# Point mutations in a minibinder against a bacterial MBL fold metallo-hydrolase

The target was a bacterial metallo-hydrolase with the metallo-β-lactamase (MBL) fold. The site was a surface of helices and loops, with aromatic and aliphatic side chains among polar and charged ones.

Target sequence, possibly one domain of the protein: MKTLGKIGKVEIGRVYDSSLLGFTAQTWFPKFSREAVKPHEHWLCPDHYDPETGRFPMPVHSWLLKVGNYNVLIDTCMGNDKDRRAFAEMHQLANRYLERLAEHGLQPEDIHFVLCTHLHVDHVGWNTRLVNGRWVPTFPNARYVFSRIEYEAAKAEAADPECAPYLRETFEDSIHPVVESGKMMLVDDLHELFDCLLLRQAPGHSPGHIRIELRSDGDTGVFAGDLLHSPMQVPLWDMSSIVCWDKDMAAAARRDLLEFCADENALLIPGHFEAPYVGRVRRDGDSFALDLGW

Starting minibinder, 78 residues: SLKEIIKRIENHFKSRKEYIEFLEEILEKLDLTEEEKEYVKIIKKEIEESPDGDDDESLTKFGRYAFFVYFLLKQVMK

Binding was never measured, so every structure and outcome here is a computational prediction.

At the start, binder helix 4 lay against target F23, W28, F87, Y166, I242 and their neighbors. Helix 3 covered the area around target Q26 and T27, and helix 1 reached target E162 and P165. Each variant was built from, and compared with, the best design up to that point, called the working design.

## R64M

Modeling suggested that, with R64M in helix 4, the binder gained affinity for the target. The arginine had rested against target G22 and F23 and formed a salt bridge with E89. Methionine gave up that bridge and the G22 contact, stayed against target F23 and E89, and reached F87. A flexible nonpolar chain probably suited these phenylalanines well enough to outweigh the lost charge pair. R64M was carried forward.

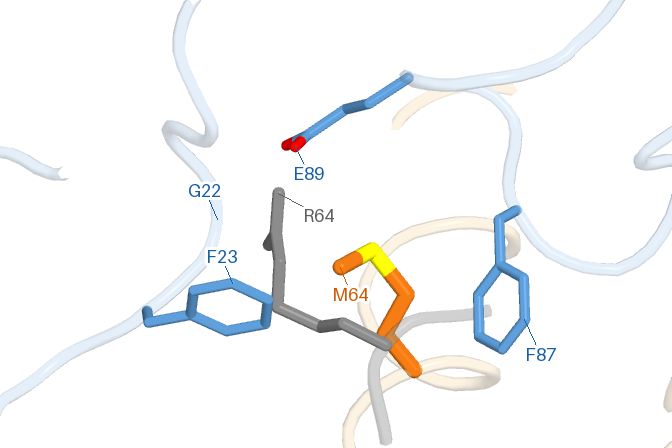
R64M beside target G22, F23, F87 and E89, with the old side chain gray, the new one orange and target residues blue. Each close-up shows one of several predicted models, with close polar atoms joined by dashes; the text counts only contacts that most of the models share.

## T60M

Relative to the working design, T60M in helix 4 made the predicted interaction neither stronger nor weaker. Threonine and methionine both touched target A88, so the longer chain found no new partner. T60 stayed.

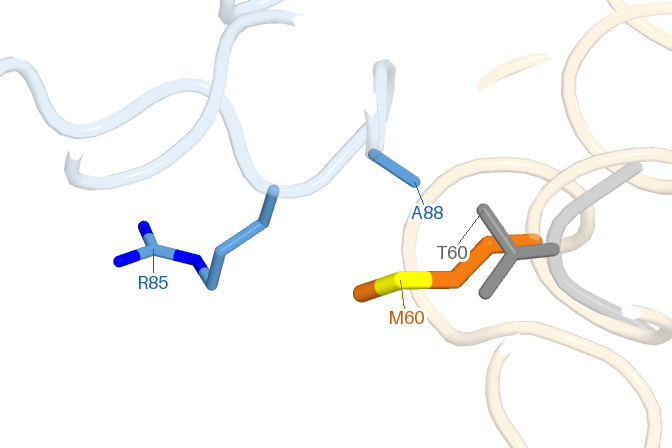
T60M with target R85 and A88.

## T60Y

Consider T60Y, which tended to leave modeled binding alone. The aromatic ring also met only target A88. Together with the methionine variant, this suggested that position 60 had room for bulk but little use for it. The working design was unchanged.

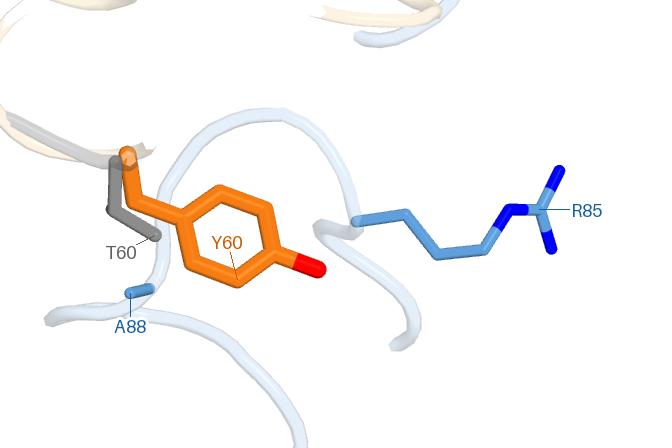
T60Y beside target R85 and A88.

## L72V

With L72V in helix 4, the binder was predicted to lose affinity. Both side chains only grazed target I242, so direct contacts did not explain the drop. Elsewhere, binder Q75 lost a hydrogen bond to the backbone of target C244, while binder E10 gained contact with target A86. Valine is shorter and less favorable in helices than leucine, and may have supported this end of the helix less well. L72 was retained.

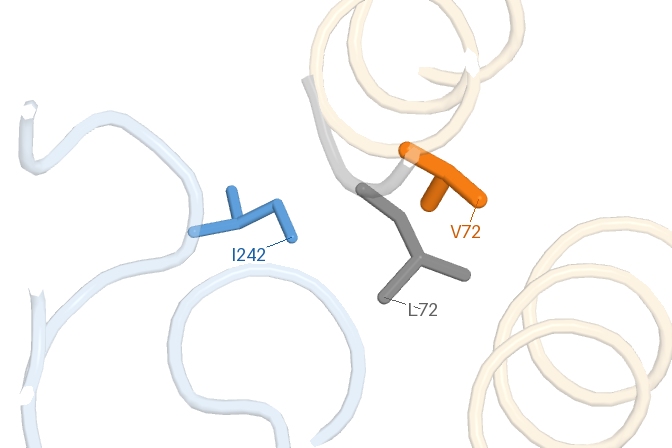
L72V near target I242.

## I42M

Compared with the working design, I42M in helix 3 left the computed interaction about as strong. Methionine kept the isoleucine's contact with target Q26 and extended to T27, but binder Y39 stopped leaning on that same threonine. Gain and loss may have canceled, and the mutation was not kept.

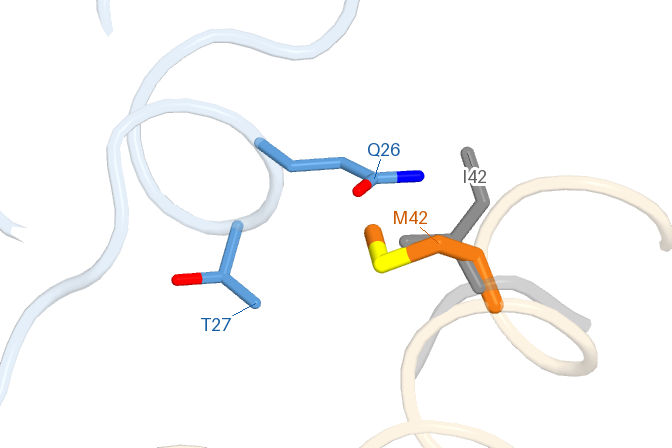
I42M with target Q26 and T27.

## F68V

Next came F68V in helix 4, which tended to worsen predicted binding. The phenylalanine had nestled among target F23, T27, W28 and I242. Valine lost T27 while keeping the others, and binder I43 and E46 also parted from target T27, although E46 gained a hydrogen bond to target T24. The small branched side chain likely underfilled this largely nonpolar patch. F68 stayed.

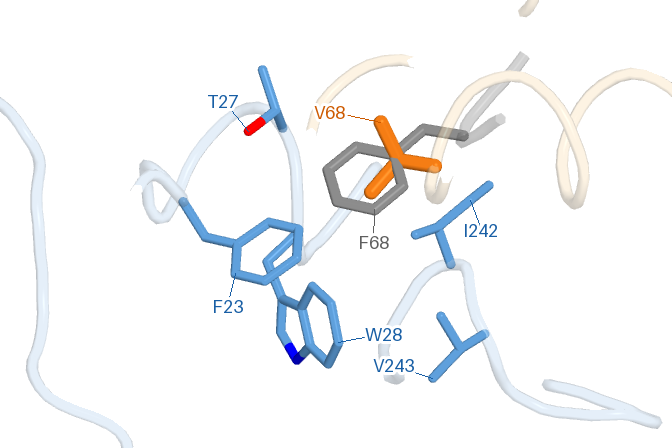
F68V among target F23, T27, W28, I242 and V243.

## K3R

Modeling suggested that the binder retained its affinity with K3R in helix 1. Arginine lay against target E162 just as lysine had, and either positive side chain seemed an adequate neighbor for that acid. The working design kept K3.

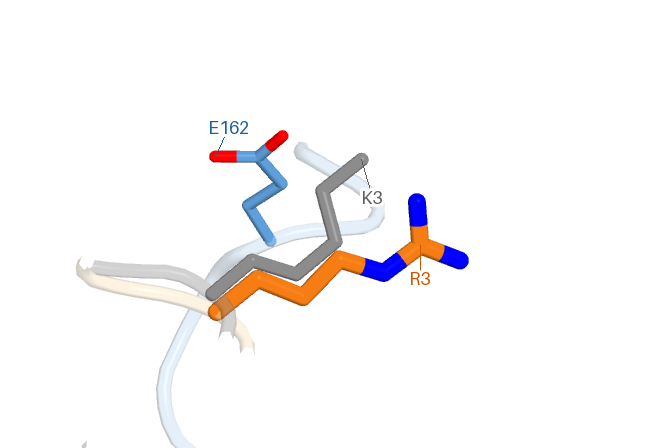
K3R next to target E162.

## I6M

Relative to the working design, I6M in helix 1 made little difference to the predicted interaction. Isoleucine had touched target A164, and methionine reached P165 as well. The added contact was perhaps too modest to repay the cost of ordering a more flexible chain. I6M was set aside.

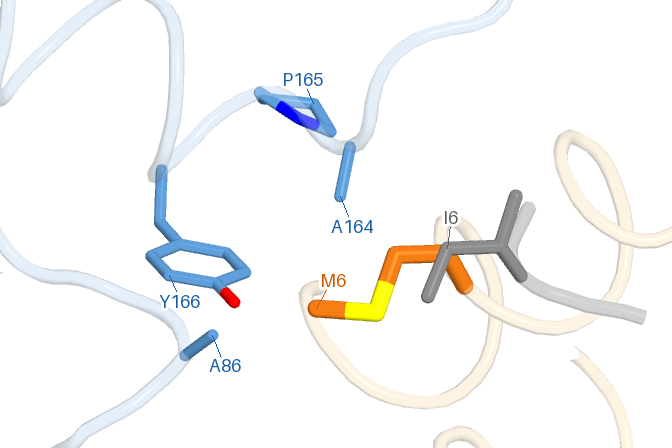
I6M with target A86, A164, P165 and Y166.

## F68E

Consider F68E, which made modeled binding far worse. The variant could not be placed reliably on the target, so no new contacts could be assigned. In the earlier arrangement, glutamate would have put a negative charge where the ring had met target F23, T27, W28 and I242. Stripping water from a carboxylate without supplying a countercharge is costly, which, along with the missing ring, plausibly explained the result. The mutation was dropped.

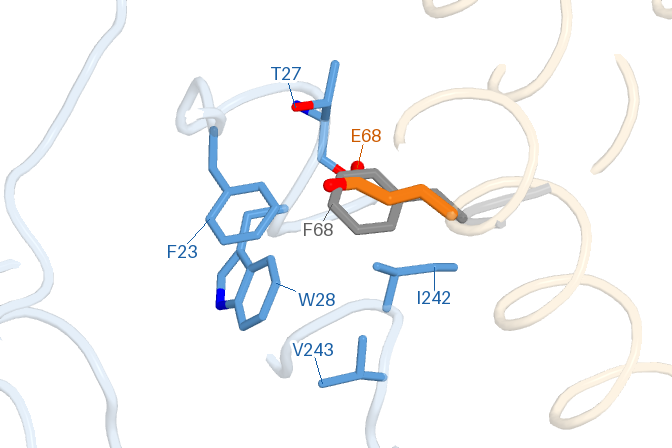
F68E laid onto the earlier design's pose, with target F23, T27, W28, I242 and V243.

## E46K

With E46K, a charge reversal in helix 3, the binder lost predicted affinity. Glutamate had hydrogen-bonded to target Q26 and touched T27, whereas lysine kept only the T27 contact. Binder I6 also came away from target A164. The polar edge of the site may have preferred a hydrogen bond acceptor here, a role the lysine side chain cannot fill. E46 remained.

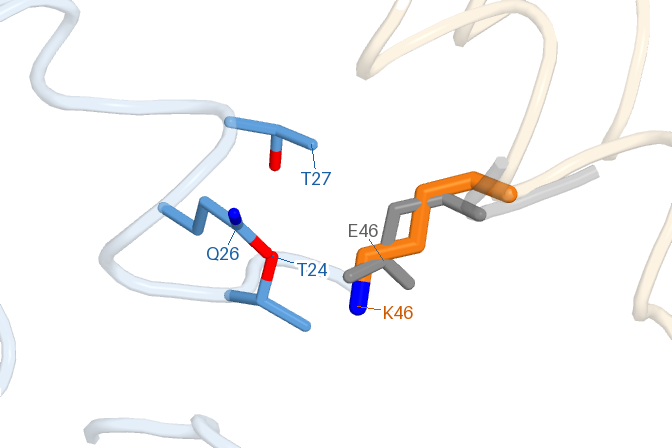
E46K beside target T24, Q26 and T27.

## K61R

Relative to the working design, K61R in helix 4 made the predicted interaction far stronger. Lysine had made no lasting contact with the target. Arginine hydrogen-bonded to the backbone of target G22 and lay against R55, despite their like charges. Binder E10, E46 and E57 also picked up contacts with target A86, T24 and L21, respectively, while binder Q75 lost its hydrogen bond to target K247.

Arginine reaches farther than lysine, and its flat guanidinium group can donate hydrogen bonds and stack with another arginine. That probably anchored the helix to the target loop firmly enough to outweigh any repulsion. K61R joined R64M in the working design.

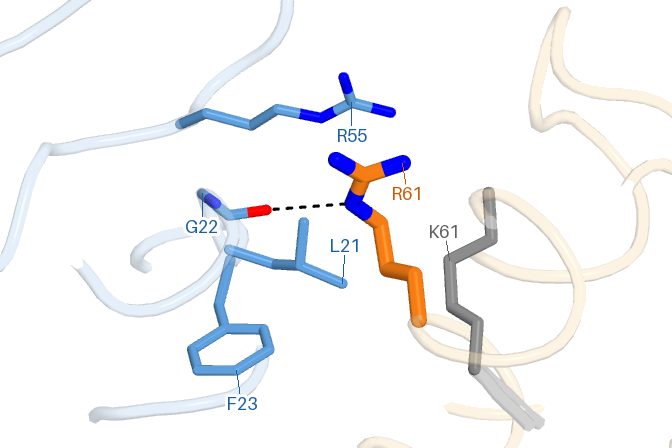
K61R with target L21, G22, F23 and R55.

## F67R

Take F67R in helix 4, which tended to worsen computed binding. Phenylalanine had sat against target F87 and Y166. Arginine kept F87 and added a hydrogen bond to the backbone of target A86, but lost Y166. The new bond apparently did not make up for that loss and for bringing a charge into an aromatic patch. The mutation was not kept.

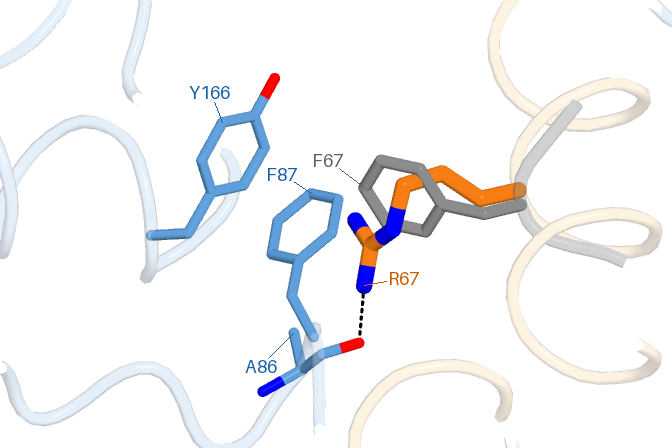
F67R near target A86, F87 and Y166.

## F68L

Modeling suggested that F68L cost the binder affinity. Leucine touched target F23, T27, W28 and I242 just as phenylalanine had, so its partners alone did not explain the result. Around it, binder E57 and T60 lost target L21 and binder E46 lost target T24, while binder M64 met target E89 and binder Y65 hydrogen-bonded to the backbone of target G22. With valine and glutamate also faring worse, the likeliest reading was that this patch preferred a broad aromatic ring. F68 stayed again.

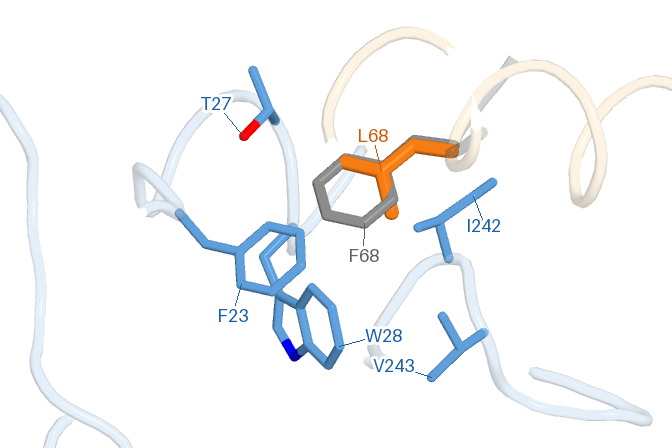
F68L among target F23, T27, W28, I242 and V243.

## F67M

Compared with the working design, F67M made the modeled interaction stronger. Methionine preserved the ring's contacts with target F87 and Y166 and added A86. One helical turn away, binder F71 now also met target F87 and Y166, and binder Q75 regained its hydrogen bond to target K247. Unlike arginine, methionine kept the position nonpolar, and its slimmer, pliable chain may have let F71 settle closer. F67M was carried forward.

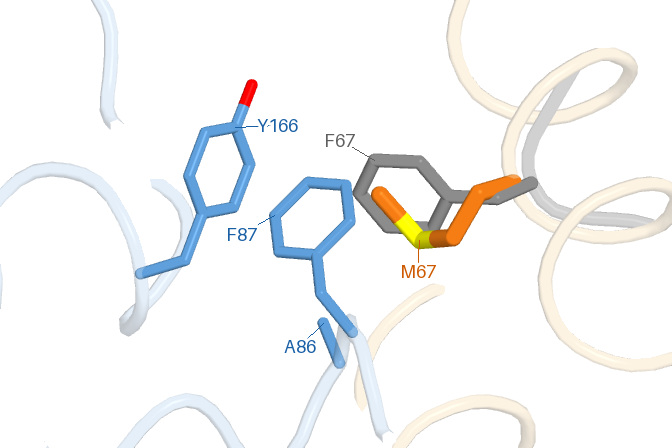
F67M with target A86, F87 and Y166.

## Y65I

Consider Y65I in helix 4, which made predicted binding far worse. Tyrosine had rested on target F23 and T27, while isoleucine held no consistent contact with the target. Binder I6, E10 and E57 also separated from target P165, A86 and L21, respectively. Gains elsewhere, including hydrogen bonds from binder E46 to target T24 and from binder Q75 to the backbone of target W245, did not compensate. Isoleucine was probably too short to span the gap the ring had filled. Y65 was retained.

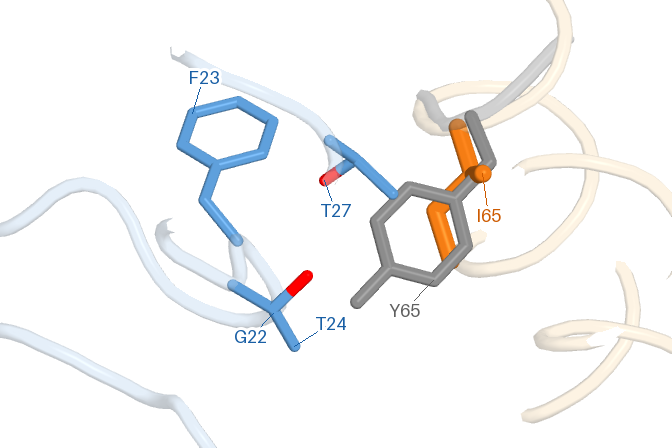
Y65I beside target G22, F23, T24 and T27.

## The design with K61R, R64M and F67M

The best design overall combined these three helix 4 mutations and was predicted to bind far better than the starting minibinder, with a confidently modeled interface.

Final sequence: SLKEIIKRIENHFKSRKEYIEFLEEILEKLDLTEEEKEYVKIIKKEIEESPDGDDDESLTRFGMYAMFVYFLLKQVMK

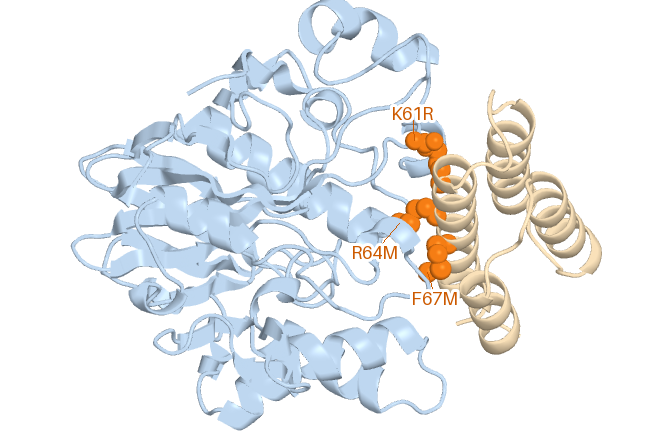
The whole final complex, with the target pale blue, the binder pale orange and the side chains changed by K61R, R64M and F67M as orange spheres.

## What this target wants from a binder

The predictions favored an interface carried by binder helix 4. At its center, they preferred aromatic rings at binder 65 and 68, both against target F23 and T27, with F68 also reaching target W28 and I242. Flexible, nonpolar methionines suited binder 64 and 67, beside target F87. At binder 61, arginine was strongly preferred to lysine, probably because it reached the backbone of target G22.

Around that core, the predictions favored keeping binder E46 and L72. Binder Y39, F71, K74 and Q75 also made contacts in the final model, including a salt bridge from K74 to target E157, but their importance was not tested by mutation. The substitutions tried at binder 3, 6, 42 and 60 made little difference.

The changes to avoid, going by the predictions, were charged side chains at binder 64, 67 or 68, smaller aliphatic residues in place of the rings at 65 and 68, lysine at 46 and valine at 72.